The target is the probable GTP-binding protein EngB, from bacteria.

Target sequence: MDVEFIKSAFKEEHYPPSDRPEVAFAGKSNVGKSSLINTLTGRRKLARTSSTPGRTQAINFFRFGKTLYLVDLPGYGFARVPMKVKKSWGLMVEDYLRSRQTLKAVVVILDIRRDPSAGDADLINWLNYYHIVPIVVLTKADKVSRQQAGKRTARIKKSLKGVSFSAPVLFSSHTRQGVEDLWKRINETAFSETDLNT

Starting minibinder sequence: DDEETPLERALSPELRELAREVKRYAREHGIPRRYSPDALPAGVYLRLRRDGSPEARAFRRALVRYFRKALEIEVREALRQ

The two are predicted to dock like this:
Amino acid sequence: MDVEFIKSAFKEEHYPPSDRPEVAFAGKSNVGKSSLINTLTGRRKLARTSSTPGRTQAINFFRFGKTLYLVDLPGYGFARVPMKVKKSWGLMVEDYLRSRQTLKAVVVILDIRRDPSAGDADLINWLNYYHIVPIVVLTKADKVSRQQAGKRTARIKKSLKGVSFSAPVLFSSHTRQGVEDLWKRINETAFSETDLNT
Amino acid sequence: DDEETPLERALSPELRELAREVKRYAREHGIPRRYSPDALPAGVYLRLRRDGSPEARAFRRALVRYFRKALEIEVREALRQ
Repeated sequence: MDVEFIKSAFKEEHYPPSDRPEVAFAGKSNVGKSSLINTLTGRRKLARTSSTPGRTQAINFFRFGKTLYLVDLPGYGFARVPMKVKKSWGLMVEDYLRSRQTLKAVVVILDIRRDPSAGDADLINWLNYYHIVPIVVLTKADKVSRQQAGKRTARIKKSLKGVSFSAPVLFSSHTRQGVEDLWKRINETAFSETDLNT
Repeated sequence: DDEETPLERALSPELRELAREVKRYAREHGIPRRYSPDALPAGVYLRLRRDGSPEARAFRRALVRYFRKALEIEVREALRQ
């Protein structure tokens, strides 16, 4: 079973062949995106934390077996980068969302303990605009009680009022909570009968 | 089993060639045949032309079931560690 990094891309000519469905992963820097990808794939170091503030970051493509690409989008919301770096990240990501026809869904990763930012809402609105399914994941679920997880989920949904998305998946890289549920959502969106009817 | 099914015989020439490619791919990669049709590269599923006939829709539904099962198997293998 091949689970491996393929290449980094900064623009469309760098993307790998459009020969399988793909699901991308997005979230603010340090939300736990690399840990989620590694947990989801049973790997220790497949996805790497973006480590250099102020540098342009790539869109990273991974092969998952024979059926899927997994795509690690650069993190957003860095506090200490120049505005032109922030703007170039937005252009690069929007170009990917607009042009990549094999992209079926984006997993939007939010920390269950924090309220969503304007950047989180903007991303989900971009996805809806381009008809790409947002899969909202509330990570670090092991850091709150079950009762608090329910309250936090409700608050996050209220904070994102007017933004369209399905019920969030609770996830923990530490306990592996949500691994099966997230794969079910990915499978259903990557391979859908409705794609054959449009 | 390489014999053409009734569904395959009803397909357009392009979709029939696709069905043969699926069967060849499944044999070469040892993909289980319990959910018909046999494996494509997932990109072949994406290249299916829109076809409104009941036969083409049935074949596409079979491909969806096939690739969903293929991914499920791959996930289990990846997490078995």

All structures and binding outcomes here are computed predictions, not measurements.

A39→E, in the binder's third helix, is predicted to favor binding. Neither alanine nor glutamate holds a steady contact with the target, so any explanation is indirect. Elsewhere, binder R60 gains a salt bridge with target D195, binder P41 settles against target D19, and binder Y45 moves its hydrogen bond from the backbone of target S192 to that of A190. This mutant becomes the incumbent, the best design so far and the base for the next change.

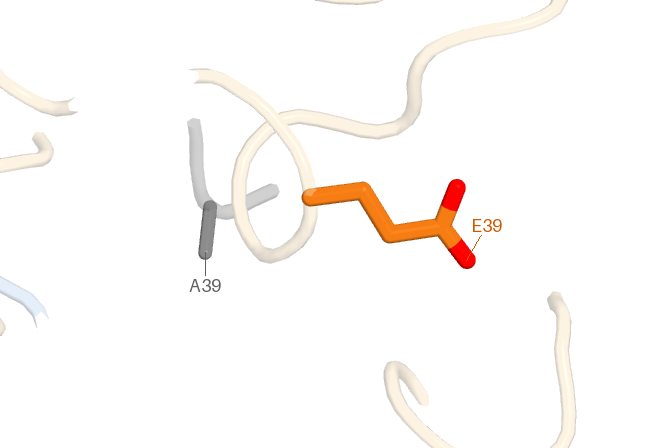
A39→E, with the old binder laid onto the new pose, the old side chain gray and the new one orange; target residues, blue in close-ups, are too distant to be drawn. Each close-up shows one of several predicted models, with close polar atoms joined by dashes; some don't hold up in repeat predictions, and the text doesn't count them.

Per the model, binding after F67→L moves neither up nor down relative to the incumbent. In the binder's fourth helix, phenylalanine rests against target F191, and leucine keeps that contact while also touching target T67. A smaller hydrophobic side chain apparently serves about as well as the ring. The incumbent retains F67.

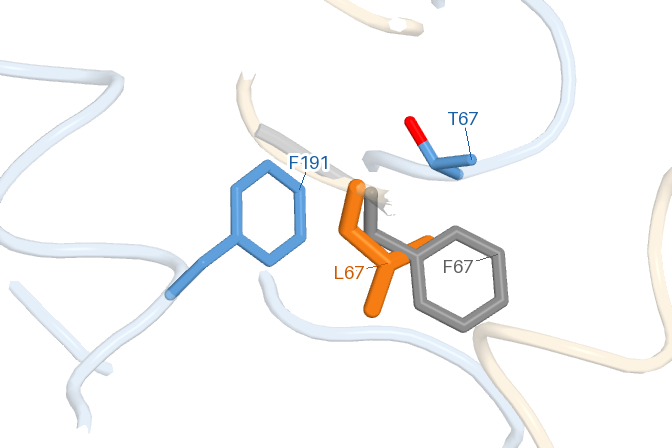
F67→L, with target T67 and F191.

The binder is changed by R60→Q, and predicted binding is impaired. This fourth-helix arginine forms a salt bridge with target D195 and hydrogen bonds to the backbone of target S192 and E193. Glutamine, shorter and uncharged, merely lies against target L196. Losing those polar links probably explains the decline, and R60 stays.

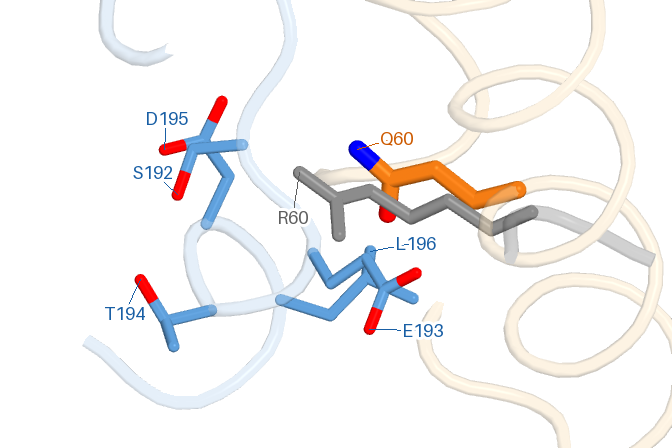
R60→Q, with the target stretch from S192 to L196.

R68→W, in the fourth helix, strongly disfavors binding in the model. Arginine lies against target N187 and F191, hydrogen bonds to the backbone of target E188 and F191, and bonds to N187 through its own backbone. With tryptophan, the binder cannot be placed reliably, so there are no new contacts to read. A rigid ring probably cannot reproduce arginine's reach and spread of hydrogen bond donors. The change is dropped.

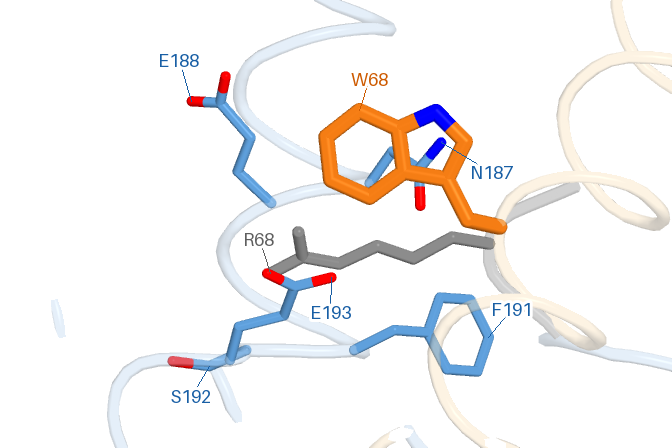
R68→W, with target N187, E188 and F191 to E193.

After F67→E, computed binding moves downward from the incumbent's level. Glutamate still touches target F191, as phenylalanine does, but binder A42 loses contact with target T67 and F191. Since leucine is tolerated here, the likely problem is placing a charge against a nonpolar ring. The incumbent stands.

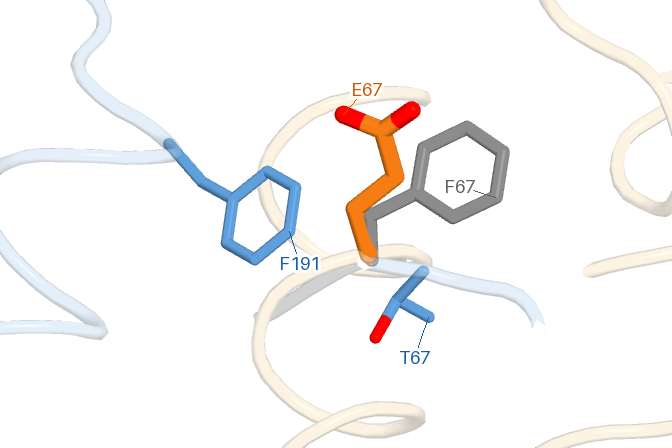
F67→E, with target T67 and F191.

The binder is changed by R68→L, and a large predicted impairment follows. Again the model finds no dependable arrangement of the complex. Leucine's side chain cannot donate the hydrogen bonds that arginine offers the backbone of target E188 and F191. As both leucine and tryptophan fare badly, loss of arginine's chemistry is a better explanation than excess bulk. R68 is kept.

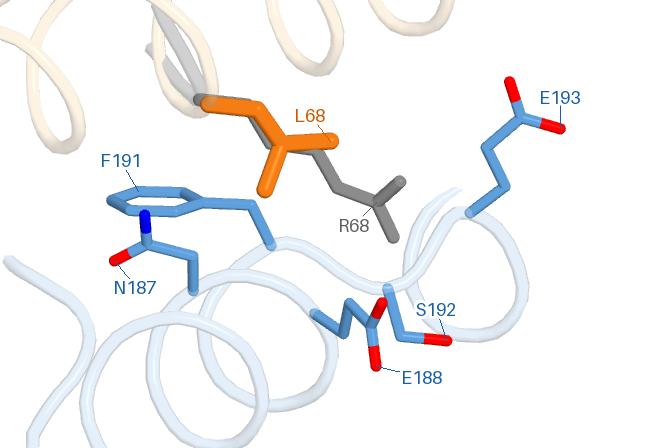
R68→L, with target N187, E188 and F191 to E193.

Together, P41→S, A78→G and L79→Q are predicted to disfavor binding. In the third helix, serine gives up proline's contact with target D19. Near the end of the fourth, glycine lacks the methyl group that alanine offers target F64. Glutamine adds hydrogen bonds to target R176 and the backbone of target L40, where leucine only grazes the surface. The lost packing may outweigh these bonds, but the effects cannot be separated, and none of the changes is kept.

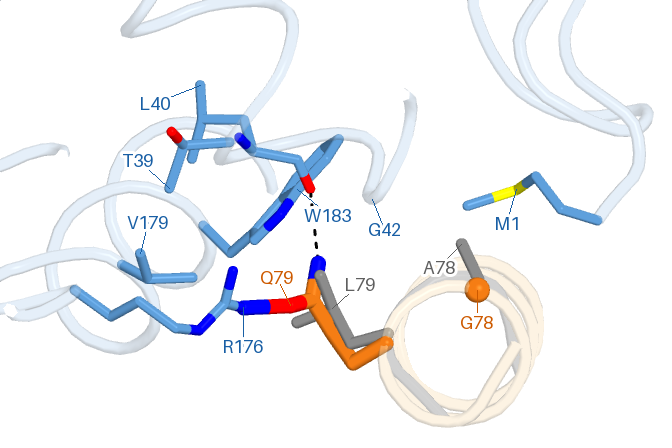
L79→Q and A78→G, with target residues including M1, L40, G42 and R176.

Per the model, binding after A42→F, V64→S and E72→Q falls below that of the incumbent. In the third helix, phenylalanine keeps alanine's contact with target R20 but trades T67 and F191 for D19 and P21, and binder G43 loses its backbone hydrogen bond with D19. In the fourth, serine replaces valine's packing against target F191, S192 and E193 with a hydrogen bond to the F191 backbone. Binder position 72 only brushes target N187 either way. Reduced nonpolar contact around F191 is a plausible cause, though no single change can be blamed. The mutant is set aside.

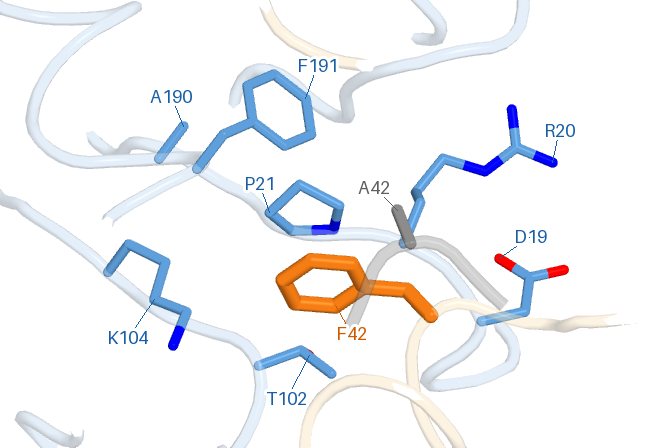
A42→F, with the old binder laid onto the new pose and target residues including D19, R20, P21 and F191.

The binder is changed by A10→L, Y35→K and F67→L, and predicted binding is enhanced. Binder positions 10, in the first helix, and 35, in a loop, have no lasting target contact before or after. Leucine 67 again adds target T67 to the contact with F191. Elsewhere, binder R34 and E39 form salt bridges with target D19 and R20, respectively, and binder D38 meets target K66, while binder P41 and G43 let go of D19. Because F67→L alone is neutral, the gain seems to need one or both companions, perhaps through this rearrangement. All three changes enter the new incumbent.

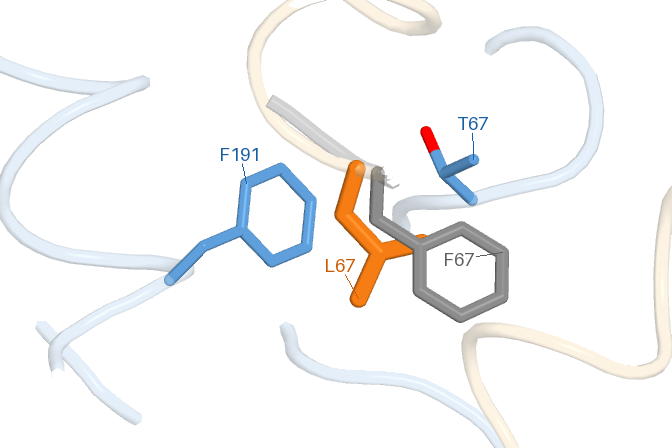
F67→L in the combined mutant, with target T67 and F191.

A42→P, within the third helix, is expected to disfavor binding. Proline touches target R20 just as alanine does, but the salt bridges from binder R34 and E39 to target D19 and R20 disappear. Proline restricts the backbone and lacks an amide hydrogen, so it may shift the helix enough to misalign those residues. A42 stays.

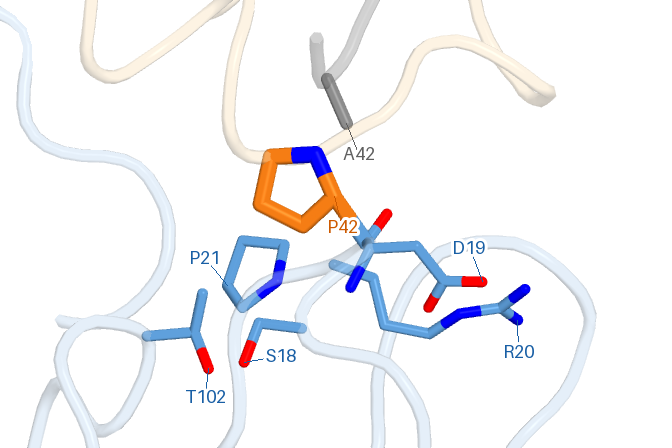
A42→P, with the old binder laid onto the new pose and target S18 to P21 and T102.

With L7→F and R49→E, modelled binding moves upward relative to the incumbent. Binder position 7, in the first helix, makes no steady target contact with either side chain. In the third helix, R49 pairs with target D195 and bonds to the backbone of target Q101, but it also sits near the positive charge of target K104. Glutamate gives up those links and forms a salt bridge with K104. Turning repulsion into attraction is the likely benefit, although this mutant does not isolate it. Both changes are carried forward.

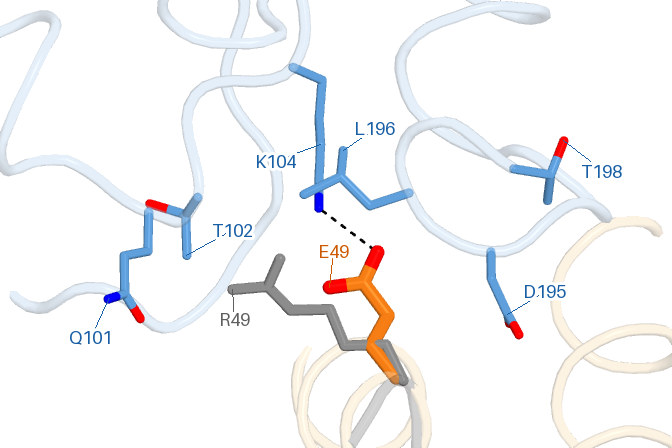
R49→E, with target residues including Q101, K104 and D195.

The binder is changed by F7→I, L71→F and E72→K, and the model predicts an impairment. Binder position 7 still lacks a steady contact, and position 72 still only skims target N187. In the fourth helix, L71 nestles among target F64, L68, W183, N187 and F191, and phenylalanine keeps these neighbors while adding I186. The ring might crowd this largely hydrophobic patch, but the contacts do not clearly explain the decline. The incumbent is unchanged.

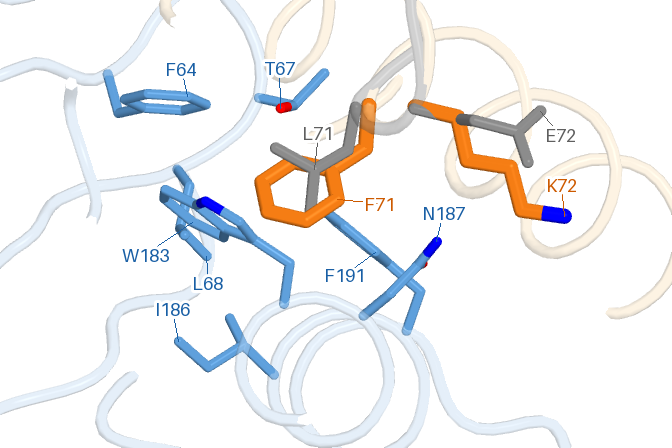
L71→F and E72→K, with target residues including F64, W183, I186, N187 and F191.

R57→M and R68→P, both in the fourth helix, strongly disfavor predicted binding. No trustworthy pose emerges. Methionine cannot replace the salt bridge from R57 to target D195, while proline removes the side chain that bonds to the backbone of target E188 and F191 and may also kink the helix. The earlier changes at position 68 make proline the main suspect, without clearing methionine. Both are discarded.

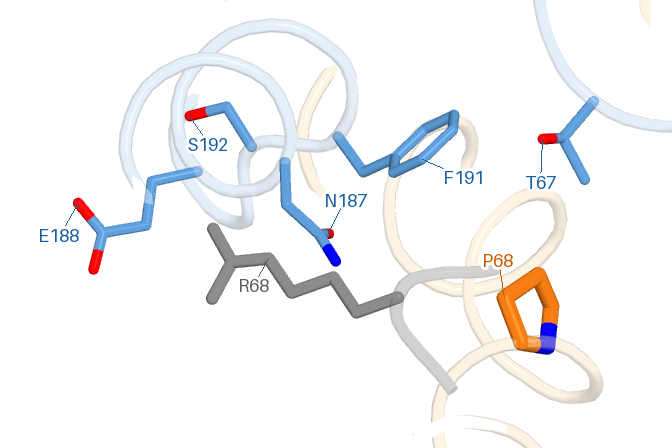
R68→P, with the mutant laid onto the earlier design's pose and target residues including N187, E188 and F191.

Per the model, binding after K35→G, L67→R and L79→V drops far below the incumbent's. Glycine removes a positive charge from the binder loop near target R63, which should help, but also makes the loop more flexible. Arginine 67 keeps target F191 and loses T67, while binder position 79 remains marginal. Binder D38 and A42 also part from target K66 and R20, respectively. A charge beside F191 may again be costly, as suggested by glutamate there, though the other changes could contribute. None is retained.

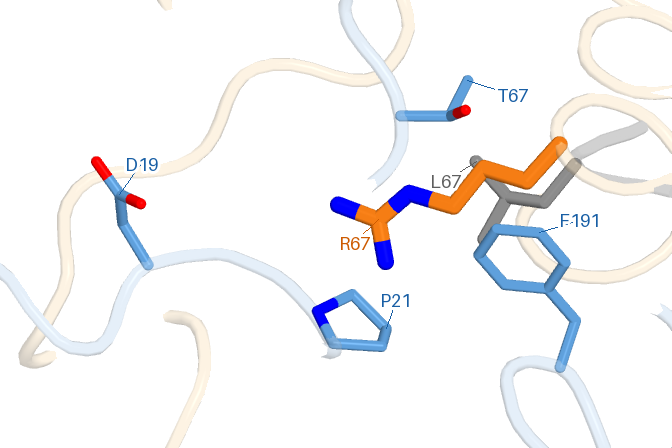
L67→R, with target D19, P21, T67 and F191.

The binder is changed by F7→D, E39→S and L46→F, and a large loss of computed binding follows. Aspartate gives position 7 a new salt bridge with target K66, but serine loses glutamate's bridge to target R20 and its packing against K66. In the third helix, phenylalanine 46 keeps leucine's contacts with target R20, P21 and T102 and exchanges D19 for K104. The lost bridge, the larger ring or both may outweigh the new pairing. The incumbent holds.

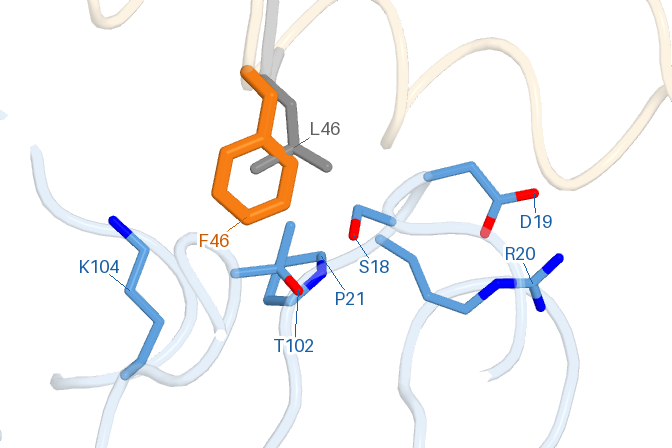
L46→F, with target S18 to P21, T102 and K104.

E49→R, which restores the original third-helix residue, is predicted to disfavor binding. The salt bridge with target K104 gives way to neighboring positive charges, and binder R60 loses its hydrogen bonds to the backbone of target S192 and T194. Because binder F7 is still present, this mutant isolates position 49 and supports the inference that a negative charge suits K104. E49 stays.

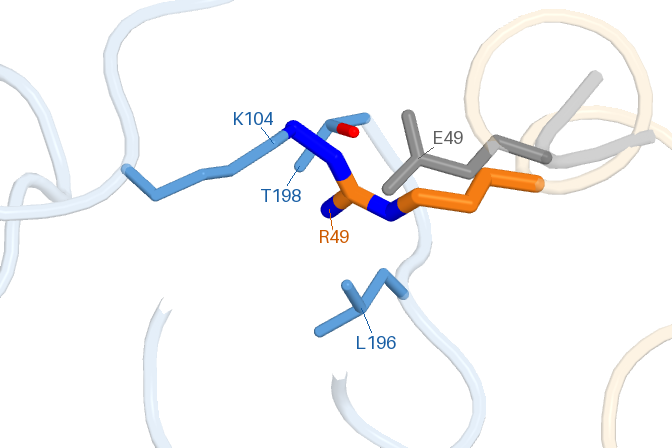
E49→R, with target K104, L196 and T198.

The best design overall carries L7→F, A10→L, Y35→K, A39→E, R49→E and F67→L. It is predicted to bind far better than the starting design, with a confidently modelled interface.

Final sequence: DDEETPFERLLSPELRELAREVKRYAREHGIPRRKSPDELPAGVYLRLERDGSPEARAFRRALVRYLRKALEIEVREALRQ

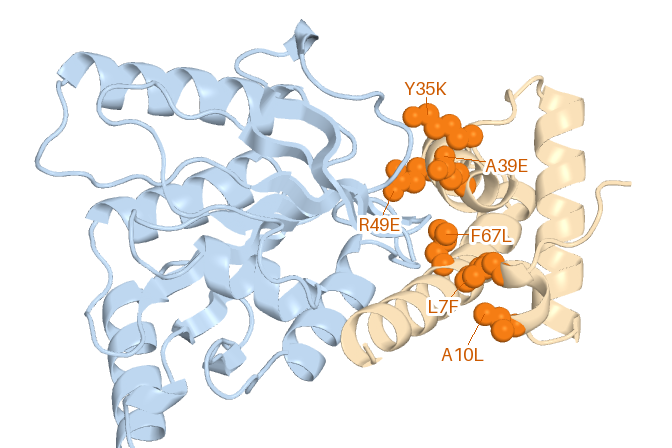
The final complex, with the target pale blue, the binder pale orange and the side chains that differ from the start as orange spheres.

For this target, the predictions favor a fourth helix that presents nonpolar side chains, binder V64, L67, L71, V75 and A78, to the surface around target F64, W183 and F191. Binder position 67 accepts leucine or phenylalanine, while mutants with a charge there fare worse. Arginine at binder position 68, bonding to the backbone of target E188 and F191, is the clearest requirement.

Around this core, the predictions favor complementary charges: binder R60 facing target D195, and binder E49 facing target K104. Binder E39 is also favored, although its bridge to target R20 appears only after other changes. Binder R57 pairs with D195 too, and binder A42 and L46 cover the target loop around R20.

The model argues against replacing binder R68, neutralizing R60, putting a positive charge beside target K104, or placing proline at binder position 42. With less certainty, since the changes come in groups, it also discourages aromatic rings at binder positions 42, 46 and 71 and the loss of nonpolar packing at 64 and 78.